Substitutions in a minibinder against an archaeal ArsR family transcriptional regulator

Target sequence: MKTLSDEEAEKFIMNILREKGKMKTGDVEKEMEKLGAKCPDESVRFLSMLRMKNKIKGKLSVEDKGWMWWI

Starting binder sequence: GKLSAKEYSKFKSILKDFSESDVYLAFLELTGNNEKMAKVGVSVHKQIKKNPGLREKLEKEFDKALKEAEKEEEKLN

Modelled complex:
Amino acid sequence: MKTLSDEEAEKFIMNILREKGKMKTGDVEKEMEKLGAKCPDESVRFLSMLRMKNKIKGKLSVEDKGWMWWI
Amino acid sequence: GKLSAKEYSKFKSILKDFSESDVYLAFLELTGNNEKMAKVGVSVHKQIKKNPGLREKLEKEFDKALKEAEKEEEKLN
Repeated sequence: MKTLSDEEAEKFIMNILREKGKMKTGDVEKEMEKLGAKCPDESVRFLSMLRMKNKIKGKLSVEDKGWMWWI
Repeated sequence: GKLSAKEYSKFKSILKDFSESDVYLAFLELTGNNEKMAKVGVSVHKQIKKNPGLREKLEKEFDKALKEAEKEEEKLN
């Protein structure tokens, strides 16, 4: 599997969230792995970038033991 | 600003329960983008994961570093 460009990784994450709804960071990482994408320690970077661009929402949840992400 | 007891409890839970990826972002959010504290949080988290028997000592070191960071903010005004 080739290293994804930033645009490709962001597109995959948005498609996953669009399809699956609200997800934990680890669940996004698992979905990326199912699609054969290698995101070298970088799903969090792309999630953070998408949040900064206002393309997705993210919230810290102590109850859920991590960050939750959604569109 | 100063951390309340509730905020200290949040940081301890994050250090214990969050994945490494989530710890950095959590500390940035809770400290108002204090990267120094976010890096401290990740470092303490890694040490707790590697050495569970030293958890209490590492949490005490985190508390000390946090108070030192608060004092540095006061000096800078």

The site on the regulator combines helical residues, including Thr25, Val44, Ser48, Arg51 and Met52, with strand residues, including Leu60, Val62, Lys65, Gly66, Trp67 and Trp69. The 77-residue binder meets it mainly through helix 1, helix 2 and the loop between them. All structures and binding effects here are computed predictions, not experimental findings. Each variant is made from, and compared with, the working design, meaning the best one so far.

Problem: Does A26S improve predicted binding to the target?

Solution: Yes, and it joins the working design. Ala26, in binder helix 2, rests against target Leu60, whereas Ser26 hydrogen-bonds to target Trp67. The hydroxyl probably helps by supplying a polar partner with little added bulk. Binder Phe11, Ile14 and Tyr24 also gain contacts, while Phe18 and Leu30 lose some.

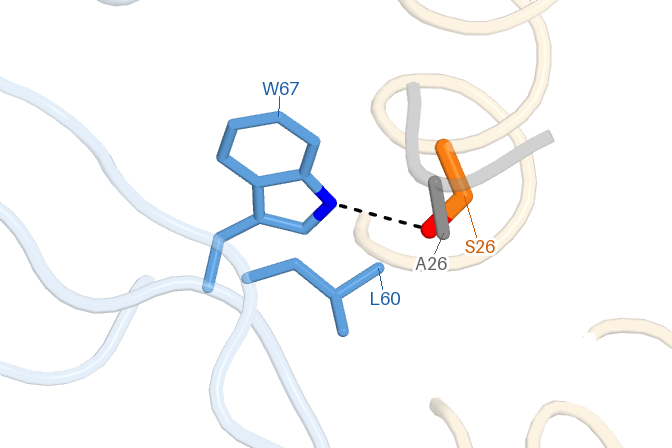
A26S near target Leu60 and Trp67, with the old side chain gray, the new one orange and target residues blue. In every panel, a dashed line is a polar contact in that particular model; the description keeps to bonds found in a majority of the models.

Problem: Is there reason to worry that E29F/V44I harms predicted binding?

Solution: No, it seems to leave binding alone, and the working design stays. In binder helix 2, Glu29 forms a salt bridge with target Arg51 and touches Trp67. Phe29 gives up the charge pairing but lies against target Ser48, Arg51, Trp67 and Trp69, plausibly an even trade. Binder position 44, in helix 3, makes no lasting target contact either way.

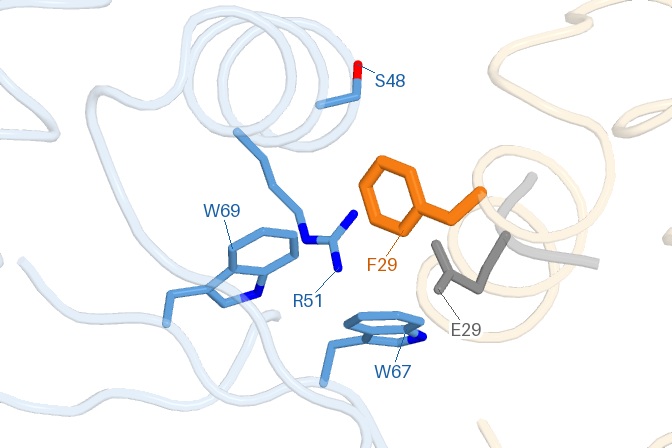
E29F with target Ser48, Arg51, Trp67 and Trp69.

Problem: True or false: with F11I/L25Y/S26Q/E29D, the binder is no longer predicted to bind as well as the working design.

Solution: True, it is expected to bind far less well and is dropped. It cannot be placed reliably, so its new contacts are unknown. Binder Phe11 normally touches target Leu60, and Leu25 sits against target Val44, Trp67 and Trp69. Larger residues at 25 and 26 may crowd the tryptophans, and the shorter Asp29 may miss target Arg51, but no cause is isolated.

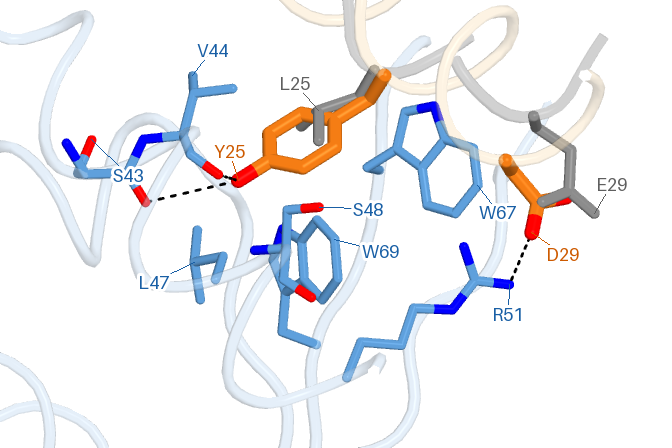
L25Y and E29D with target Val44, Arg51, Trp67, Trp69 and neighbors.

Problem: True or false: F11K/D17F/F18Q/E29K weakens predicted binding.

Solution: True, greatly, and the variant is discarded with no dependable binding pose. The binder loses rings that touch target Leu60 (Phe11 and the loop residue Phe18) and acids beside target Lys65 and Arg51 (Asp17 and Glu29). Lost nonpolar contact and repulsion between binder Lys29 and target Arg51 are both plausible causes.

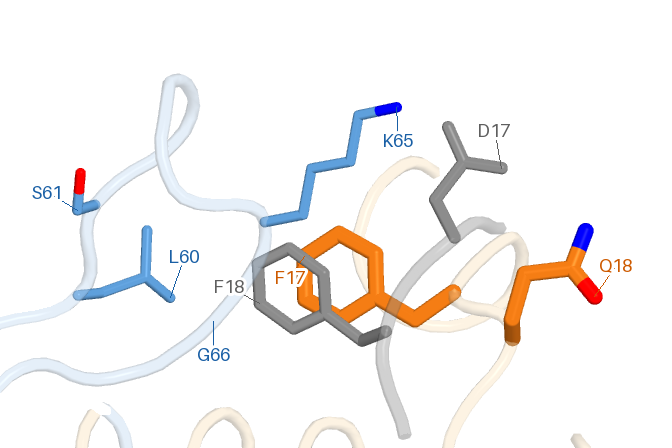
F18Q and D17F laid onto the earlier pose, with target Leu60, Ser61, Lys65 and Gly66.

Problem: Does E29F alone improve predicted binding?

Solution: No; it is neither better nor worse, and binder Glu29 stays. The ring again replaces the salt bridge to target Arg51 with packing against Ser48, Arg51, Trp67 and Trp69. The exchange thus appears even without V44I too.

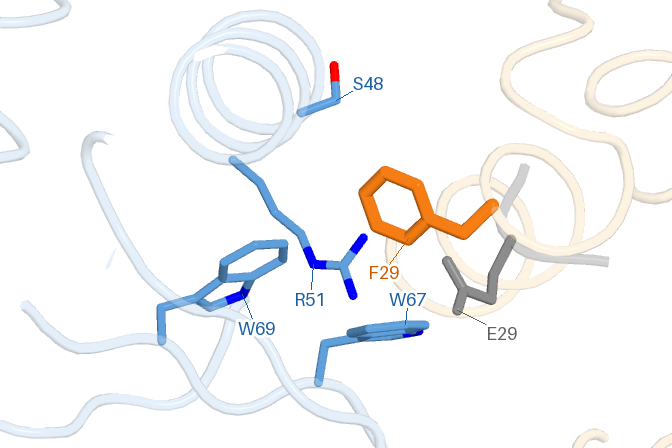
E29F beside target Ser48, Arg51, Trp67 and Trp69.

Problem: Should we fear a loss of predicted binding from S13N/L66I?

Solution: No, it should enhance binding, and both substitutions are kept. In binder helix 1, Asn13 reaches target Val62, which the shorter serine does not. Binder position 66, in helix 4, stays off the interface. Binder Phe18 regains Val62 and Ser26 meets target Leu60, while Phe11, Ile14 and Asn33 lose contacts. The added reach at 13 may help, though neither substitution is tested alone.

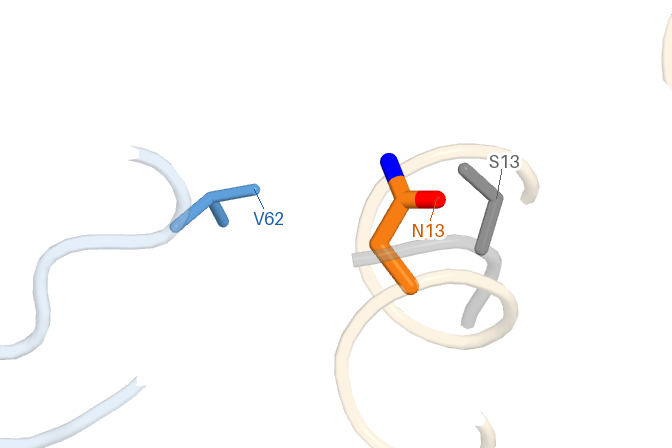
S13N with target Val62.

Problem: True or false: with D17N/F18E, predicted binding falls short of the working design's.

Solution: True, by a wide margin, and the variant is rejected with its position on the target uncertain. Binder Asp17 loses its charge beside target Lys65, while a carboxylate replaces the Phe18 ring that covers target Leu60, Val62, Lys65 and Gly66. Putting a charge on that largely nonpolar patch is probably costly, though either substitution could contribute.

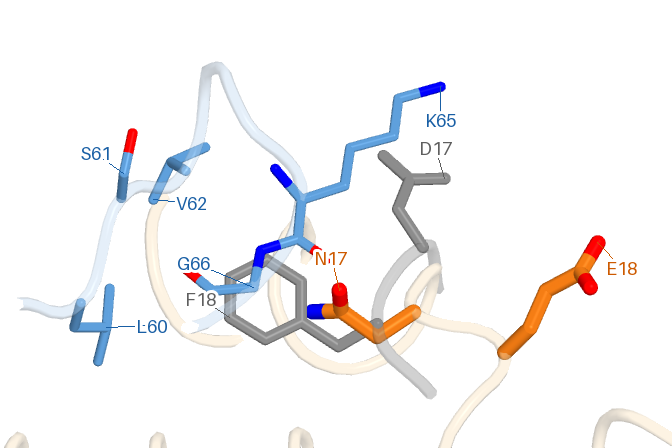
F18E and D17N laid onto the earlier pose, with target Leu60, Val62, Lys65 and neighbors.

Problem: True or false: D17E/S26N makes a weaker binder in the model.

Solution: True, a much weaker one by prediction, with no trustworthy pose, so it is set aside. Both substitutions look conservative, but each enlarges a binder side chain already touching the target: Asp17 at Lys65, and Ser26 at Leu60 and Trp67. Size may matter as much as polarity at one or both.

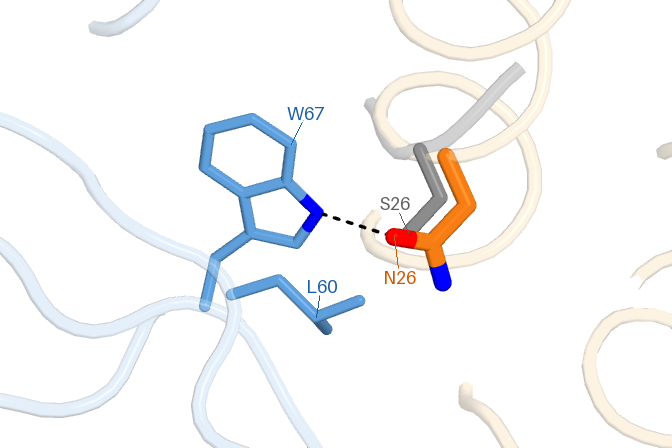
S26N with target Leu60 and Trp67.

Problem: Is I14Q/D22F an improvement in predicted binding?

Solution: No, it is a large regression, yields no reliable pose and is not kept. Binder Ile14 only grazes target Leu60, but Asp22, in helix 2, hydrogen-bonds to target Thr25 and the Trp67 backbone while lying against Gly66. A phenyl ring cannot make those bonds, so D22F is the likelier cause, although I14Q is not excluded.

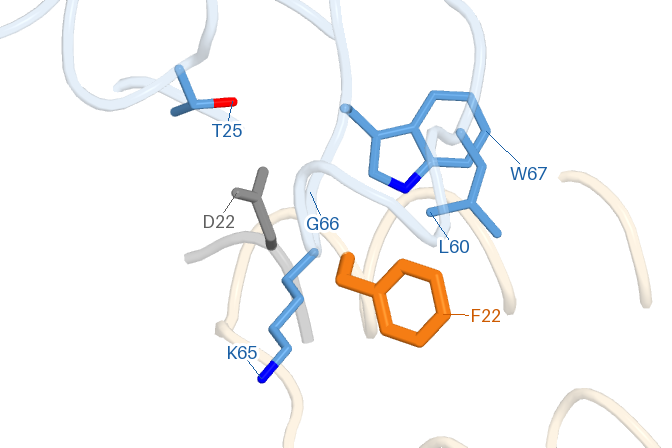
D22F with target Thr25, Leu60, Lys65, Gly66 and Trp67.

Problem: Might F18W/S21G wreck predicted binding?

Solution: Yes, binding is predicted to worsen sharply, and the working design stands. Binder Trp18 keeps the phenylalanine's partners and adds target Ser61. However, Gly21 in binder helix 2 loses the serine's hydrogen bond to target Glu29 and only brushes target Val44. Binder Asp17, Tyr24 and Ser26 also lose contacts. The bigger ring may displace its neighbors, or glycine may loosen the helix.

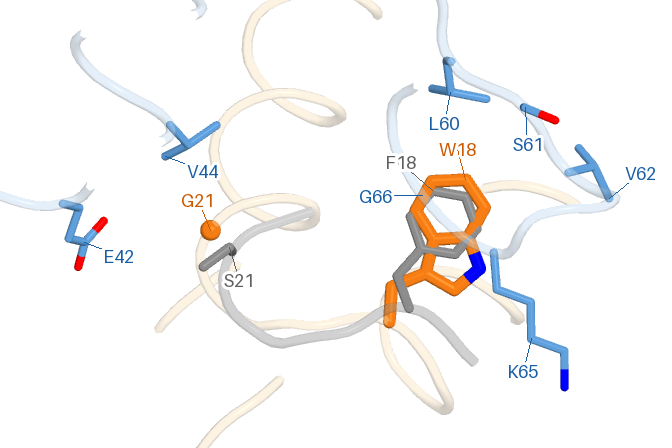
F18W and S21G with target Val44, Leu60, Ser61, Val62, Lys65 and nearby residues.

Problem: True or false: with E29F, now in the presence of Asn13 and Ile66, the binder is expected to bind less well than the working design.

Solution: True, predicted binding drops, so binder Glu29 remains. Phe29 makes the same trade around target Arg51 as before, but now binder Phe18 loses target Val62 and Ser26 loses Leu60, while Ile14 and Asn33 gain contacts. The value of this ring apparently depends on the rest of the binder.

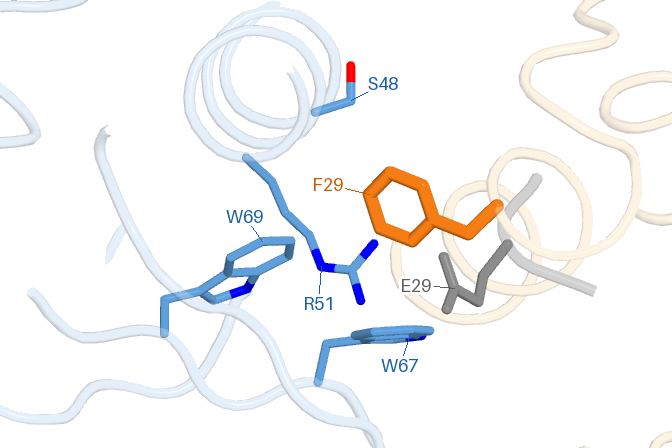
E29F among target Ser48, Arg51, Trp67 and Trp69.

Problem: True or false: S26A/K57A lowers predicted affinity.

Solution: True, and it is not adopted. Binder Ala26 still touches target Leu60 but cannot hydrogen-bond to Trp67. Binder Asp22 also alters its bonding to Trp67, and Tyr24 leaves target Val44. Binder position 57, in helix 4, has no steady contact either way. Given the earlier gain from A26S alone, the missing hydroxyl is the likely cause.

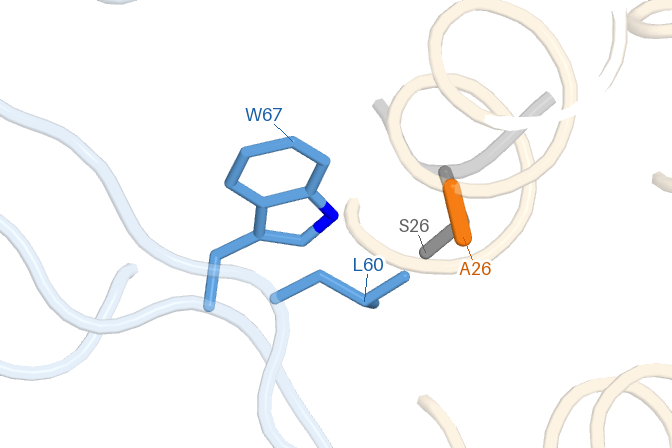
S26A with target Leu60 and Trp67.

Problem: Does I14L/N33A improve modelled binding?

Solution: No, it is a large regression and is dropped. Binder Leu14 loses the isoleucine's faint contact with target Leu60, while Ala33, in a loop, skims target Met52 just as asparagine does. Binder Phe18 slips off target Val62, and Ser26 off Leu60. These modest shifts do not explain so large a loss.

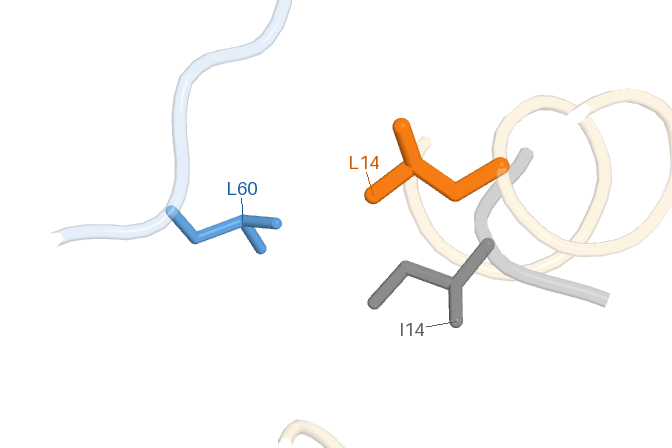
I14L with target Leu60.

Problem: Is F11I/N33G a threat to predicted binding?

Solution: No, it should enhance binding, and both substitutions carry forward. Binder position 11 has no steady target contact before or after, and Gly33 gives up a glancing one with target Met52. Binder Lys10 gains target Leu60 as Ser26 loses it. The contacts offer no clear explanation; glycine may simply suit the loop's shape.

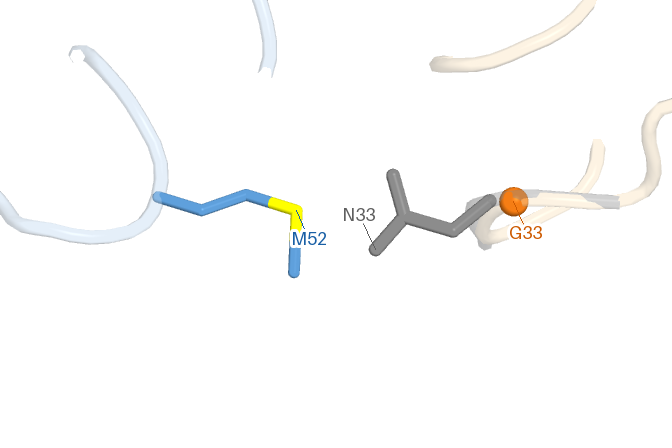
N33G with target Met52.

Problem: True or false: with Y8F/K16F/E20R/E29F, the binder is predicted to fall behind the working design.

Solution: False; it is expected to bind better and becomes the working design. Binder positions 8 and 16 in helix 1, and 20 in helix 2, make no lasting target contact before or after. Phe29 trades the salt bridge for packing against target Ser48, Arg51, Trp67 and, this time, Met52. Binder Leu25 gains target Ser48 and Asp22 settles against Thr25, while Lys10 leaves Leu60. Helix 2 may sit more snugly, but credit belongs to the set, since E29F alone brings no gain in earlier variants.

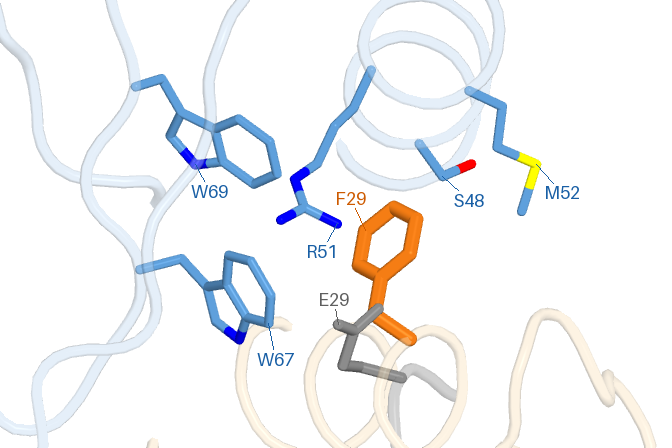
E29F with target Ser48, Arg51, Met52, Trp67 and Trp69.

Problem: True or false: S26M makes the binder weaker by prediction.

Solution: True, modelled binding becomes far weaker, and binder Ser26 stays. Methionine loses the hydrogen bond to target Trp67 and scarcely meets that residue. Binder Asn13 and Asp17 also part from target Val62 and Lys65. A long side chain seems not to fit here, consistent with the variants carrying Gln26 and Asn26.

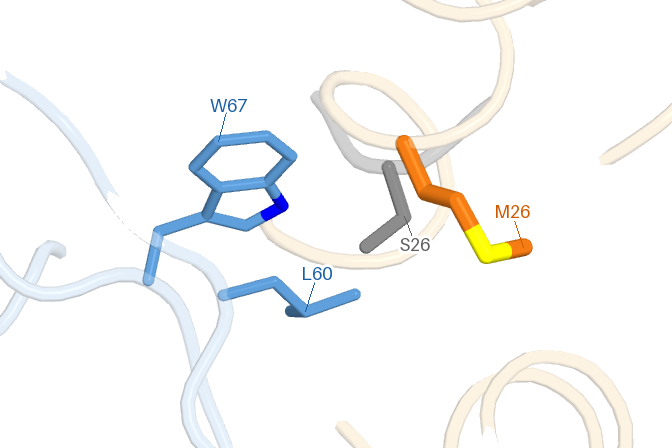
S26M with target Leu60 and Trp67.

Problem: Does D17P improve predicted binding?

Solution: No, it is a regression and is not kept. Binder Pro17 touches target Lys65 just as aspartate does, so the contacts alone do not explain it. Proline may disturb the end of helix 1, and it removes a negative charge near the lysine.

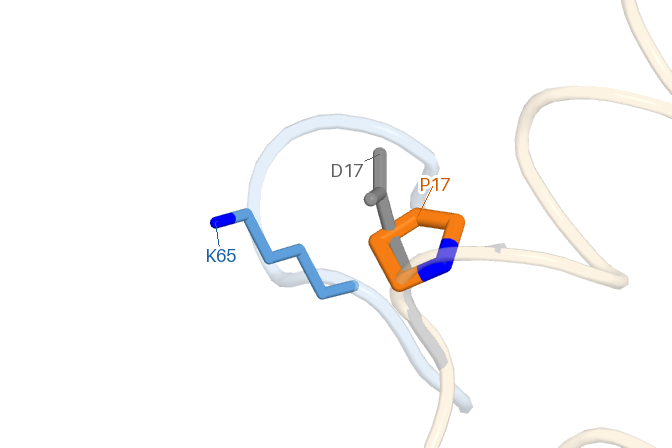
D17P with target Lys65.

Problem: Is there cause for concern about predicted binding with K10N/R20E/L25Y/F29E?

Solution: Yes, it is predicted to worsen greatly, and the working design holds. Binder Tyr25 touches target Val44, Arg45 and Ser48 but loses Trp67 and Trp69, which leucine reaches. Binder Glu29 restores the salt bridge to target Arg51 at the cost of Ser48 and Met52. Asn10 meets target Val62 more fully than lysine, and binder position 20 stays out of contact. Losing the tryptophan packing is a plausible cause, though it is not isolated.

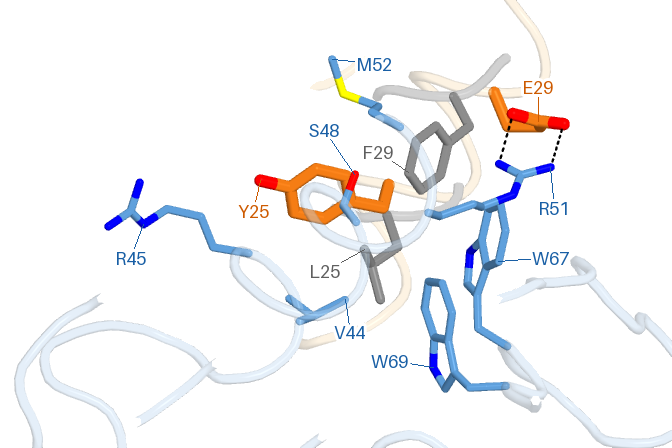
L25Y and F29E with target Val44, Arg45, Ser48, Arg51, Met52, Trp67 and Trp69.

The best design overall carries Y8F/F11I/S13N/K16F/E20R/A26S/E29F/N33G/L66I. It has a confidently modelled interface and is predicted to bind far better than the starting binder.

Final binder sequence: GKLSAKEFSKIKNILFDFSRSDVYLSFLFLTGGNEKMAKVGVSVHKQIKKNPGLREKLEKEFDKAIKEAEKEEEKLN

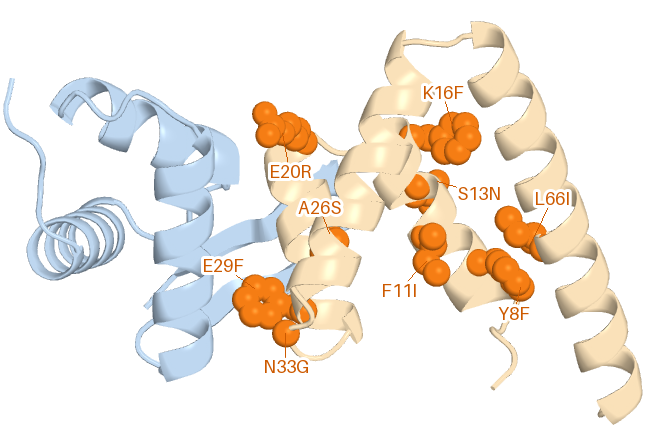
The final complex, with the target pale blue, the binder pale orange and side chains that differ from the start as orange spheres.

The predictions favor a binder that surrounds target Trp67 with closely fitting side chains from helix 2. The clearest preference is a small hydrogen-bonding serine at binder position 26. They also favor keeping binder Asp22 for its bonds to target Thr25 and the Trp67 backbone, Leu25 against target Val44 and both tryptophans, and Ser21 for its bond to target Glu29. Along the target's strand, they favor binder Phe18 over Leu60 and Val62, flanked by Asp17 at Lys65, Ile14 at Leu60 and Asn13 at Val62. Binder position 29 accepts either glutamate or phenylalanine beside target Arg51, depending on the surrounding sequence.

The predictions disfavor anything tried that is larger than serine at binder position 26, and proline at 17. Variants with a polar residue or tryptophan at 18, glycine at 21, or an aromatic ring at 22 or 25 also fare badly, though those substitutions appear only in combination with others.